How does a protein take hold of a surface that mixes water-loving carboxylates with aromatic rings and small hydrophobic side chains? That is the problem posed by this site on the type II toxin-antitoxin system HicB family antitoxin from Rubrobacter. Our binder is a nanobody.

Target: MEKRSETMRRFAVAIHPDPEDGGFVASIPSLPGVYGQGETEEEALEDVKAALEFTLESMAERGEELPAGDEIVRELAV

Starting nanobody: QVQLQESGGGLVQAGGSLRLSCAASGNTRRLYYMGWYRQAPGKEREFVASIFKNGDTMYADSVKGRFTISRDNAKNTVYLQMNSLKPEDTAVYYCAVAKNFLDLMNGEGNYWGQGTQVTVSS

The predicted pose of the binder on its target:
């Protein structure tokens, strides 16, 4: 059985510690202005997911084209 | 501890404008999310607008296009410019600081102001 959504969008998330204020800030590189914050990386991730969902709903209500999500994400070790 | 003081409320005719201000004092280093909520008589407190530390904004659908939130980080002050006011905008408006987006959206912000009354008459 499929999950709750017919279309699953995947977005890359960048999570950074905040050296001045502590905790973590999460962002969506493909959607500037969508941020989350938490005391742990997991909390920041949950927070940015909620902010992303709110943003996507708001875009749909305005009739804006919804982003499809990031295509492919890879990590490079250097 | 953060203290929040709202100002700028009042009585205005429908179609008019008001500008709310909220000044934060105390331990202001961690003002990640500042925002506005409102509560009309007999209703639950509802989200109006928020502004992130970097200036990015979010709005409730009911106020998009009519209200503008802004902040001055040097003054630790958040503003709400309210245009094209309607009688259904009548409420006590509360300034809030929340530690994250989920707390802001749940109305469980860490610190609240005392509120300022906005009344929009027909």
């Amino acid at each position: 059985m499929e999950k709750r959504s017919e279309t699953m969008r995947r977005f890359a998330v960048a999570i950074h510690p905040d050296p001045e204020d502590g905790g973590f800030v999460a962002s969506i590189p493909s959607l500037p202005g969508v941020y989350g914050q938490g005391e742990t990386e997991e909390e920041a991730l949950e927070d940015v997911k909620a902010a992303l969902e709110f943003t996507l709903e708001s875009m749909a209500e305005r009739g804006e084209e919804l982003p499809a999500g990031d295509e492919i994400v890879r990590e490079l070790a250097v | 501890q953060v203290q929040l003081q709202e100002s700028g409320g009042g009585l205005v005719q429908a179609g008019g404008s008001l500008r709310l201000s909220c000044a934060a004092s105390g331990n202001t280093r961690r003002l990640y999310y500042m925002g506005w909520y409102r509560q009309a008589p007999g209703k639950e407190r509802e989200f109006v607008a928020s502004i992130f530390k970097n200036g990015d904004t979010m709005y409730a659908d009911s106020v998009k296009g009519r209200f503008t939130i802004s902040r001055d980080n040097a003054k630790n002050t958040v503003y709400l410019q309210m245009n094209s006011l309607k009688p259904e905008d009548t409420a006590v408006y509360y300034c809030a600081v929340a530690k994250n987006f989920l707390d802001l959206m749940n109305g469980e912000g860490n610190y609240w102001g005392q509120g300022t009354q906005v009344t929009v008459s027909s």

However plausible they look, the structures and binding effects here are all computed, not measured. Numbering runs sequentially along each chain, without an antibody scheme. Every swap is in the nanobody, and each variant is built from and compared with the reference, the best design so far.

Problem: If I introduce N54→R + F101→I, does binding go down?

Solution: Yes, predicted binding drops. In the reference, N54 in CDR2 hydrogen-bonds to target Y35, while F101 in CDR3 lies against the target helix at A50, A51 and F54. The variant cannot be placed reliably, so we cannot tell which swap matters.

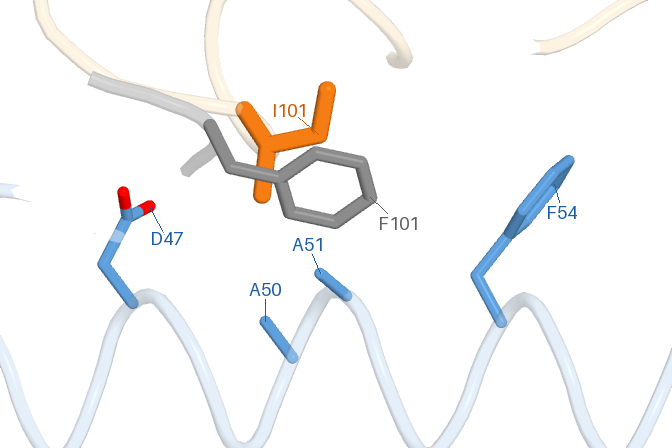
F101→I beside target D47, A50, A51 and F54, with the old side chain gray, the new one orange and target residues blue. The close-ups each come from a single predicted structure, whose polar contacts are dashed; the text goes by what most predictions agree on, which may be fewer bonds.

Problem: With R29→G + K99→R, is binding tightened or loosened?

Solution: Tightened, by the look of the prediction, and this becomes the reference. R29 only grazes target E20 and D21, so glycine gives up little. R99 brushes target E43 as well as Q37, and framework F47 now meets target F54. Such light contacts do not clearly explain the gain.

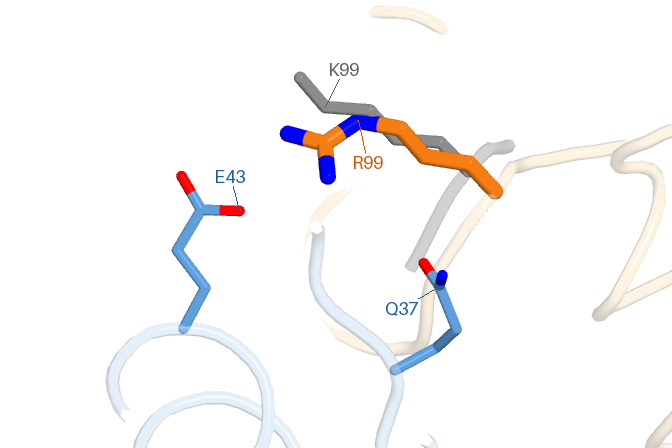
K99→R beside target Q37 and E43.

Problem: Is L102→M + M105→L likely to strengthen binding?

Solution: No, it is predicted to weaken it. Position 102 still touches target D47 and A50, and 105 still touches target F54. With the partners unchanged, the cause is unclear, though branched leucine and flexible methionine may fit the helix differently.

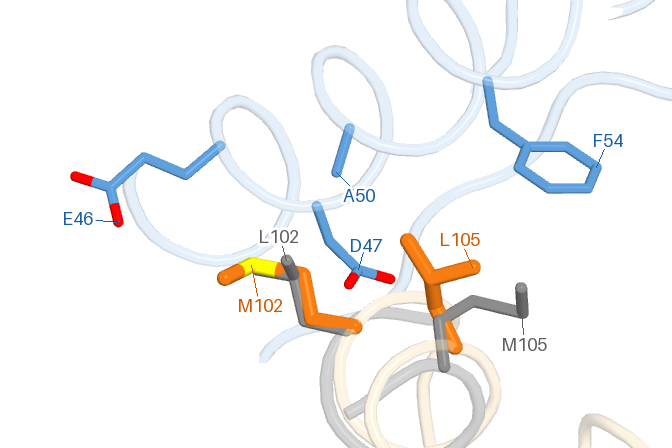
L102→M + M105→L beside target E46, D47, A50 and F54.

Problem: Does F52→Y + N54→G do anything to binding at all?

Solution: Yes, it weakens modelled binding. Y52 gains a hydrogen bond to target Q37 but leaves target V25. Glycine removes N54's hydrogen bond to target Y35, and the binder's D56 loses its own bond to that tyrosine. The new bond perhaps fails to repay these losses.

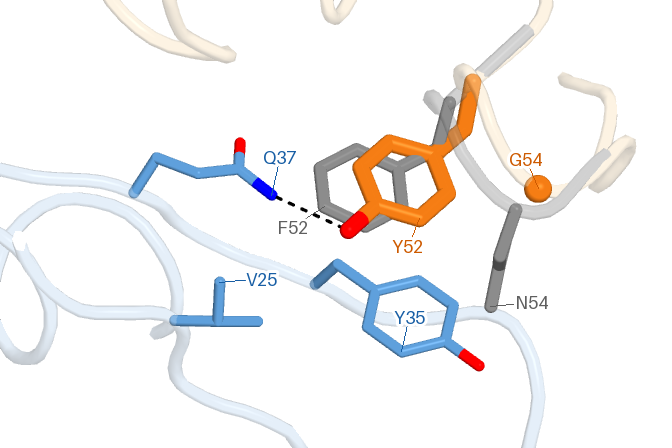
F52→Y + N54→G beside target V25, Y35 and Q37.

Problem: Rate G29→R + Y32→W + D56→Y: helps, hurts, or neutral?

Solution: It helps greatly in the prediction, and all three swaps enter the reference. The restored R29 now forms a salt bridge with target E39 and a hydrogen bond to the backbone of target D21. W32 gives up tyrosine's hydrogen bond to target D18, but its broader ring covers target Y35 along with V25 and Q37. Y56 rests on target G33 and Y35 without aspartate's hydrogen bond.

Nearby, the binder's R30 and Y33 gain contacts with target Q37. Since R29 does little in the starting design, its new role probably depends on its surroundings, and no single swap can take the credit.

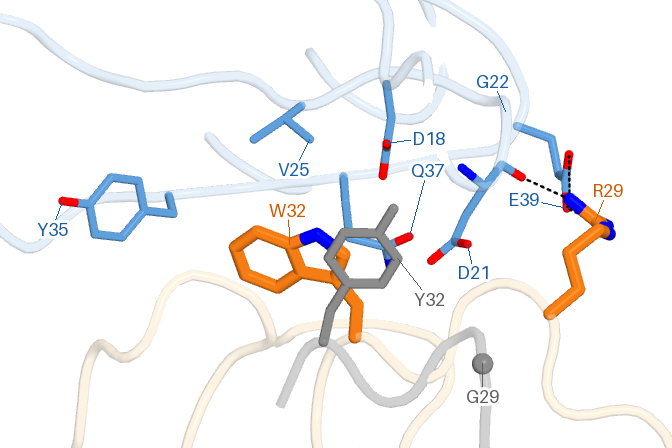
Y32→W + G29→R beside target D18, D21, V25, Y35, Q37 and E39.

Problem: Is Y56→D + R99→K harmful or helpful to the complex?

Solution: Harmful, as computed. K99 keeps the backbone hydrogen bond to target Q37, but D56 hardly reaches target G33 and Y35, and the binder's W32 and F52 also come away from that tyrosine. This suggests that the ring at 56 supports an aromatic cluster, although the lysine may contribute to the loss.

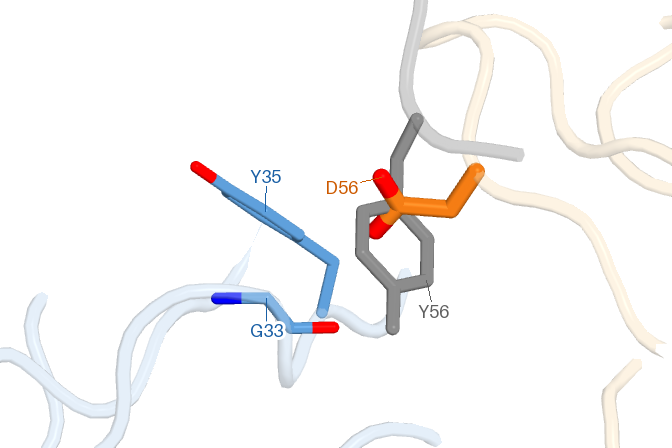
Y56→D beside target G33 and Y35.

Problem: So if I introduce Y33→S + Y56→K, does binding go down?

Solution: Yes, predicted binding falls steeply. The binder's Y33 lies against target Q37 and hydrogen-bonds to target D47, whereas the short serine makes no lasting contact. K56 keeps target Y35 but loses target G33. The nanobody shifts and R29 loses its polar links, so the damage appears to spread beyond the swapped positions.

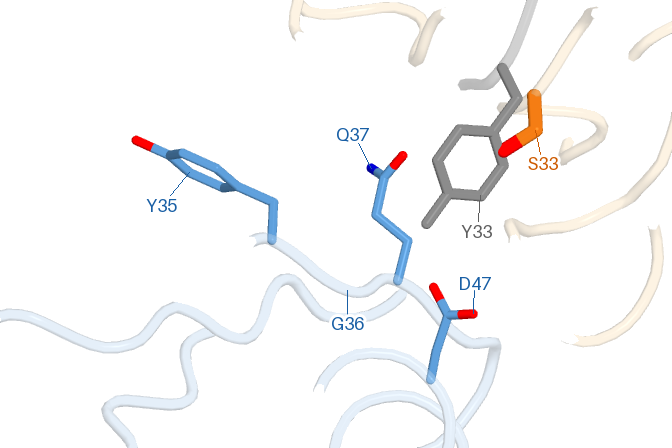
Y33→S beside target Y35, G36, Q37 and D47.

Problem: With R29→F + Y56→W, is binding tightened or loosened?

Solution: Much loosened, according to the model. Phenylalanine cannot reproduce arginine's salt bridge to target E39 or its hydrogen bond to the backbone of target D21. W56 touches target G33 but no longer Y35, which the binder's W32 also leaves. A larger ring evidently need not cover more of its partner.

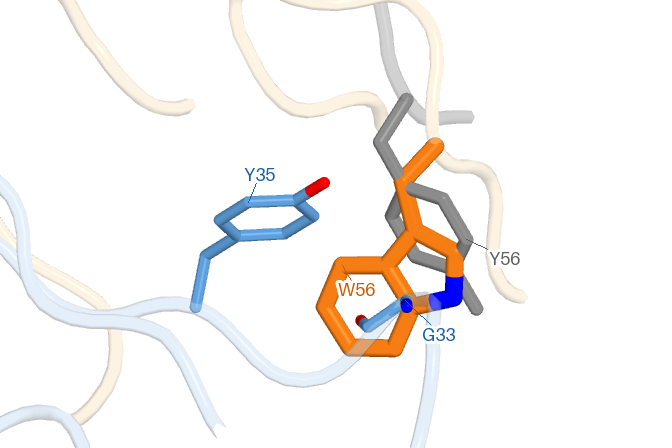
Y56→W beside target G33 and Y35.

Problem: Is R29→F + Y33→S + F101→Y likely to strengthen binding?

Solution: No, a large weakening is expected. Y101 preserves phenylalanine's contacts with the target helix. However, F29 loses the salt bridge to target E39, S33 lets go of target Q37 and D47, and the binder moves. That points toward the CDR1 swaps, without clearing Y101.

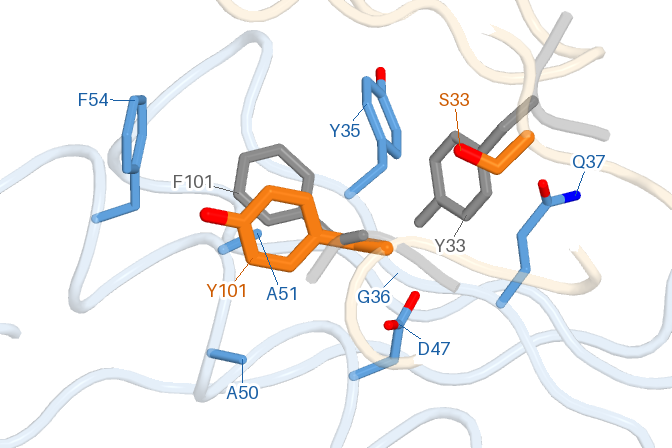
F101→Y + Y33→S beside target Q37, D47, A50, A51 and F54.

Problem: Does Y33→L + F52→L do anything to binding?

Solution: Yes, it sharply weakens predicted binding. L52 still meets target Y35 and adds Q37, but L33 finds no stable partner. The binder slides, and R29 loses its bonds to target D21 and E39. Hydrophobicity alone seems insufficient at 33, where tyrosine offers both a flat ring and a hydroxyl.

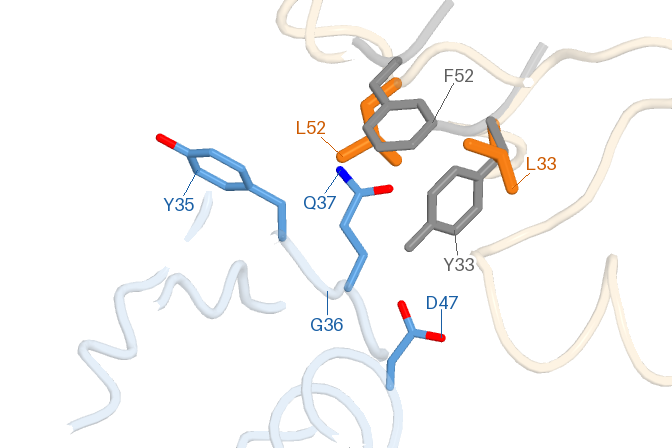
Y33→L + F52→L beside target Y35, G36, Q37 and D47.

Problem: Rate R99→A + N100→T: helps, hurts, or neutral?

Solution: It hurts badly in the calculation, and no dependable bound arrangement emerges. In the reference, R99 makes a backbone hydrogen bond to target Q37, and N100 merely skims target Q37 and D47. Those contacts hardly explain so large a loss, so perhaps these side chains help shape CDR3.

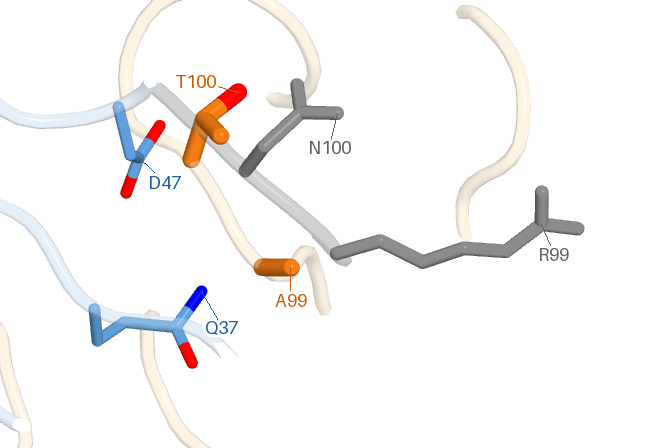
N100→T + R99→A beside target Q37 and D47, with the variant laid onto the earlier design's pose.

Problem: Is K53→R + F101→I + M105→I harmful or helpful to the complex?

Solution: Very harmful, the prediction says. The reference's K53 forms salt bridges with target D18, E20 and D21, while F101 and M105 share target F54. Arginine keeps the charge, and isoleucine stays hydrophobic but branches close to the backbone. Shape may be the trouble, though the variant's placement is too uncertain to tell.

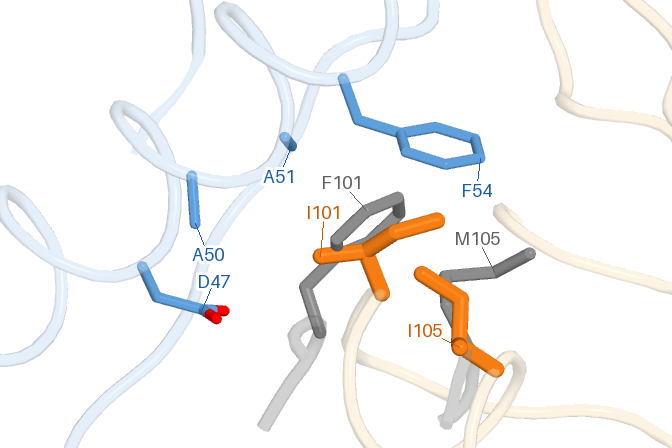
F101→I + M105→I beside target D47, A50, A51 and F54.

Problem: If I introduce N54→R + F101→W + L102→I, does binding go down?

Solution: Yes, computed binding drops a long way, with no trustworthy complex to inspect. By now N54 only brushes target Y35, whereas F101 and L102 both sit against target A50. Tryptophan and isoleucine might fit that helix face poorly, but the arginine cannot be ruled out.

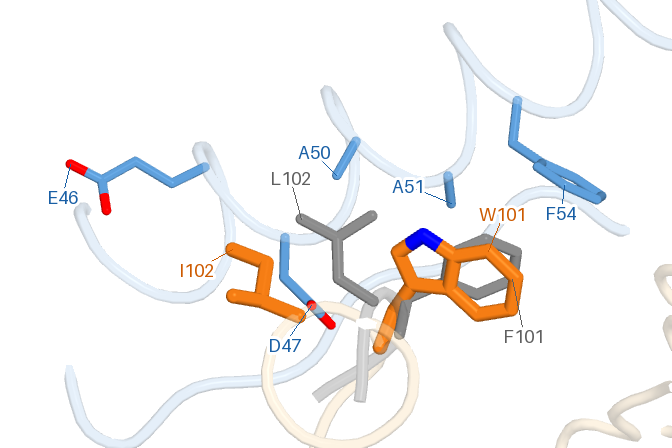
F101→W + L102→I beside target E46, D47, A50, A51 and F54.

Problem: With Y56→D + N100→D + F101→M, is binding tightened or loosened?

Solution: Greatly loosened, by the look of the model, which settles on no clear placement. The swaps remove the rings facing target Y35 and F54 and put a carboxylate where N100 approaches target D47. Lost packing and charge repulsion are both reasonable suspects.

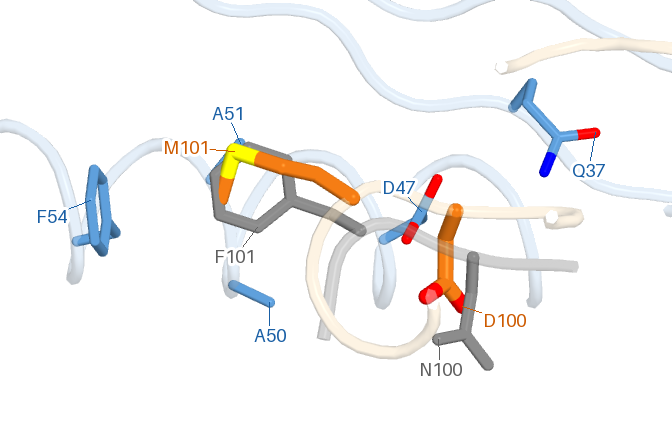
F101→M + N100→D beside target Q37, D47, A50, A51 and F54, with the variant laid onto the earlier design's pose.

Problem: Is R30→N + K53→S + M58→L likely to strengthen binding?

Solution: No, weaker binding is predicted. The neutral replacements lose R30's salt bridge to target E39 and K53's bridges to target D18, E20 and D21. L58 sits more fully against target F54, and as the binder repositions, R29 trades target E39 for D18. These gains apparently cannot make up for the missing charges.

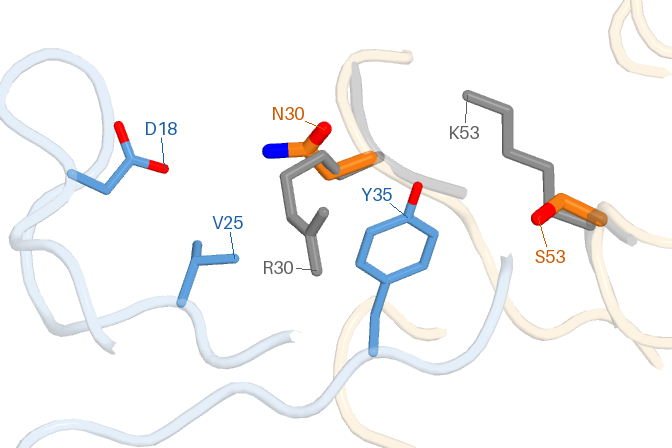
R30→N + K53→S beside target D18, V25 and Y35, with the old binder laid onto the new pose.

Problem: Does R30→K + Y56→T + M58→L do anything to binding?

Solution: Yes, modelled binding is far weaker. K30 keeps the salt bridge to target E39 but lacks arginine's hydrogen bonds to target Q37 and the G38 backbone. T56 retains tyrosine's partners and L58 meets target F54, yet W32 parts from target Y35. Arginine's forked hydrogen-bonding group may matter beyond its charge, and so may the ring at 56.

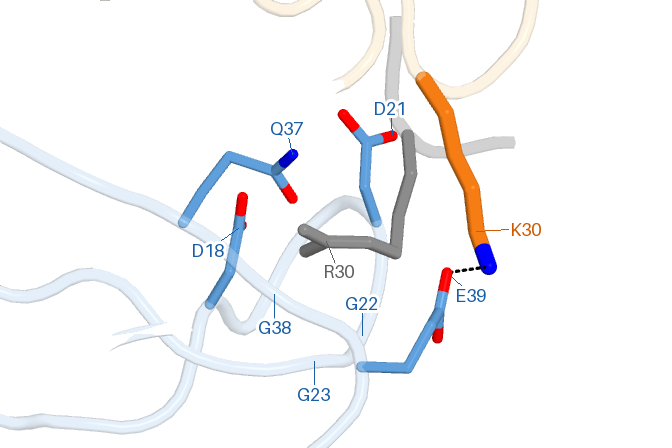
R30→K beside target D21, Q37, G38 and E39.

Problem: Rate Y33→L + F52→L + Y56→N: helps, hurts, or neutral?

Solution: It hurts predicted binding severely. L52 and N56 keep their predecessors' partners, and N100 draws closer to target Q37 and D47. But L33 loses both of those residues, and R29 again loses its bonds to target D21 and E39. This fits the idea that Y33 helps seat CDR1, although it is never swapped alone.

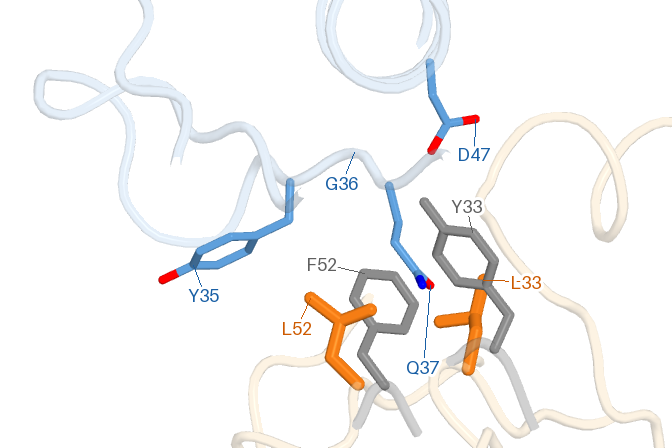
Y33→L + F52→L beside target Y35, G36, Q37 and D47.

The best design overall is therefore the fifth variant, predicted to bind far better than the start and modelled with a confident interface. Because position 29 returns to arginine, its net changes are Y32→W + D56→Y + K99→R.

Final nanobody: QVQLQESGGGLVQAGGSLRLSCAASGNTRRLWYMGWYRQAPGKEREFVASIFKNGYTMYADSVKGRFTISRDNAKNTVYLQMNSLKPEDTAVYYCAVARNFLDLMNGEGNYWGQGTQVTVSS

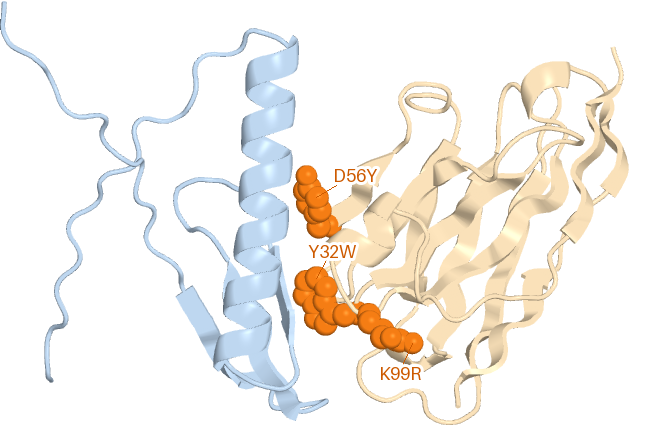
The whole final complex, with the target pale blue, the binder pale orange and the side chains that differ from the start as orange spheres.

So what does this target want? The swaps come in groups, so each preference is an inference. At the acidic loops, the predictions favor positive side chains: arginines at 29 and 30 for target D21 and E39, and lysine at 53 for target D18, E20 and D21. Over the strand carrying target Y35 and Q37, they favor the aromatics W32, Y33, F52 and Y56, with Y33 also hydrogen-bonding to target D47. Against the helix at target A50, A51 and F54, they favor the hydrophobic F101, L102 and M105, with R99 and N100 kept just before them.

The predictions discourage removing those positive charges, shrinking Y33, replacing Y56 with either a nonaromatic or a bulkier side chain, and reshaping CDR3's hydrophobic residues, even through swaps that look conservative.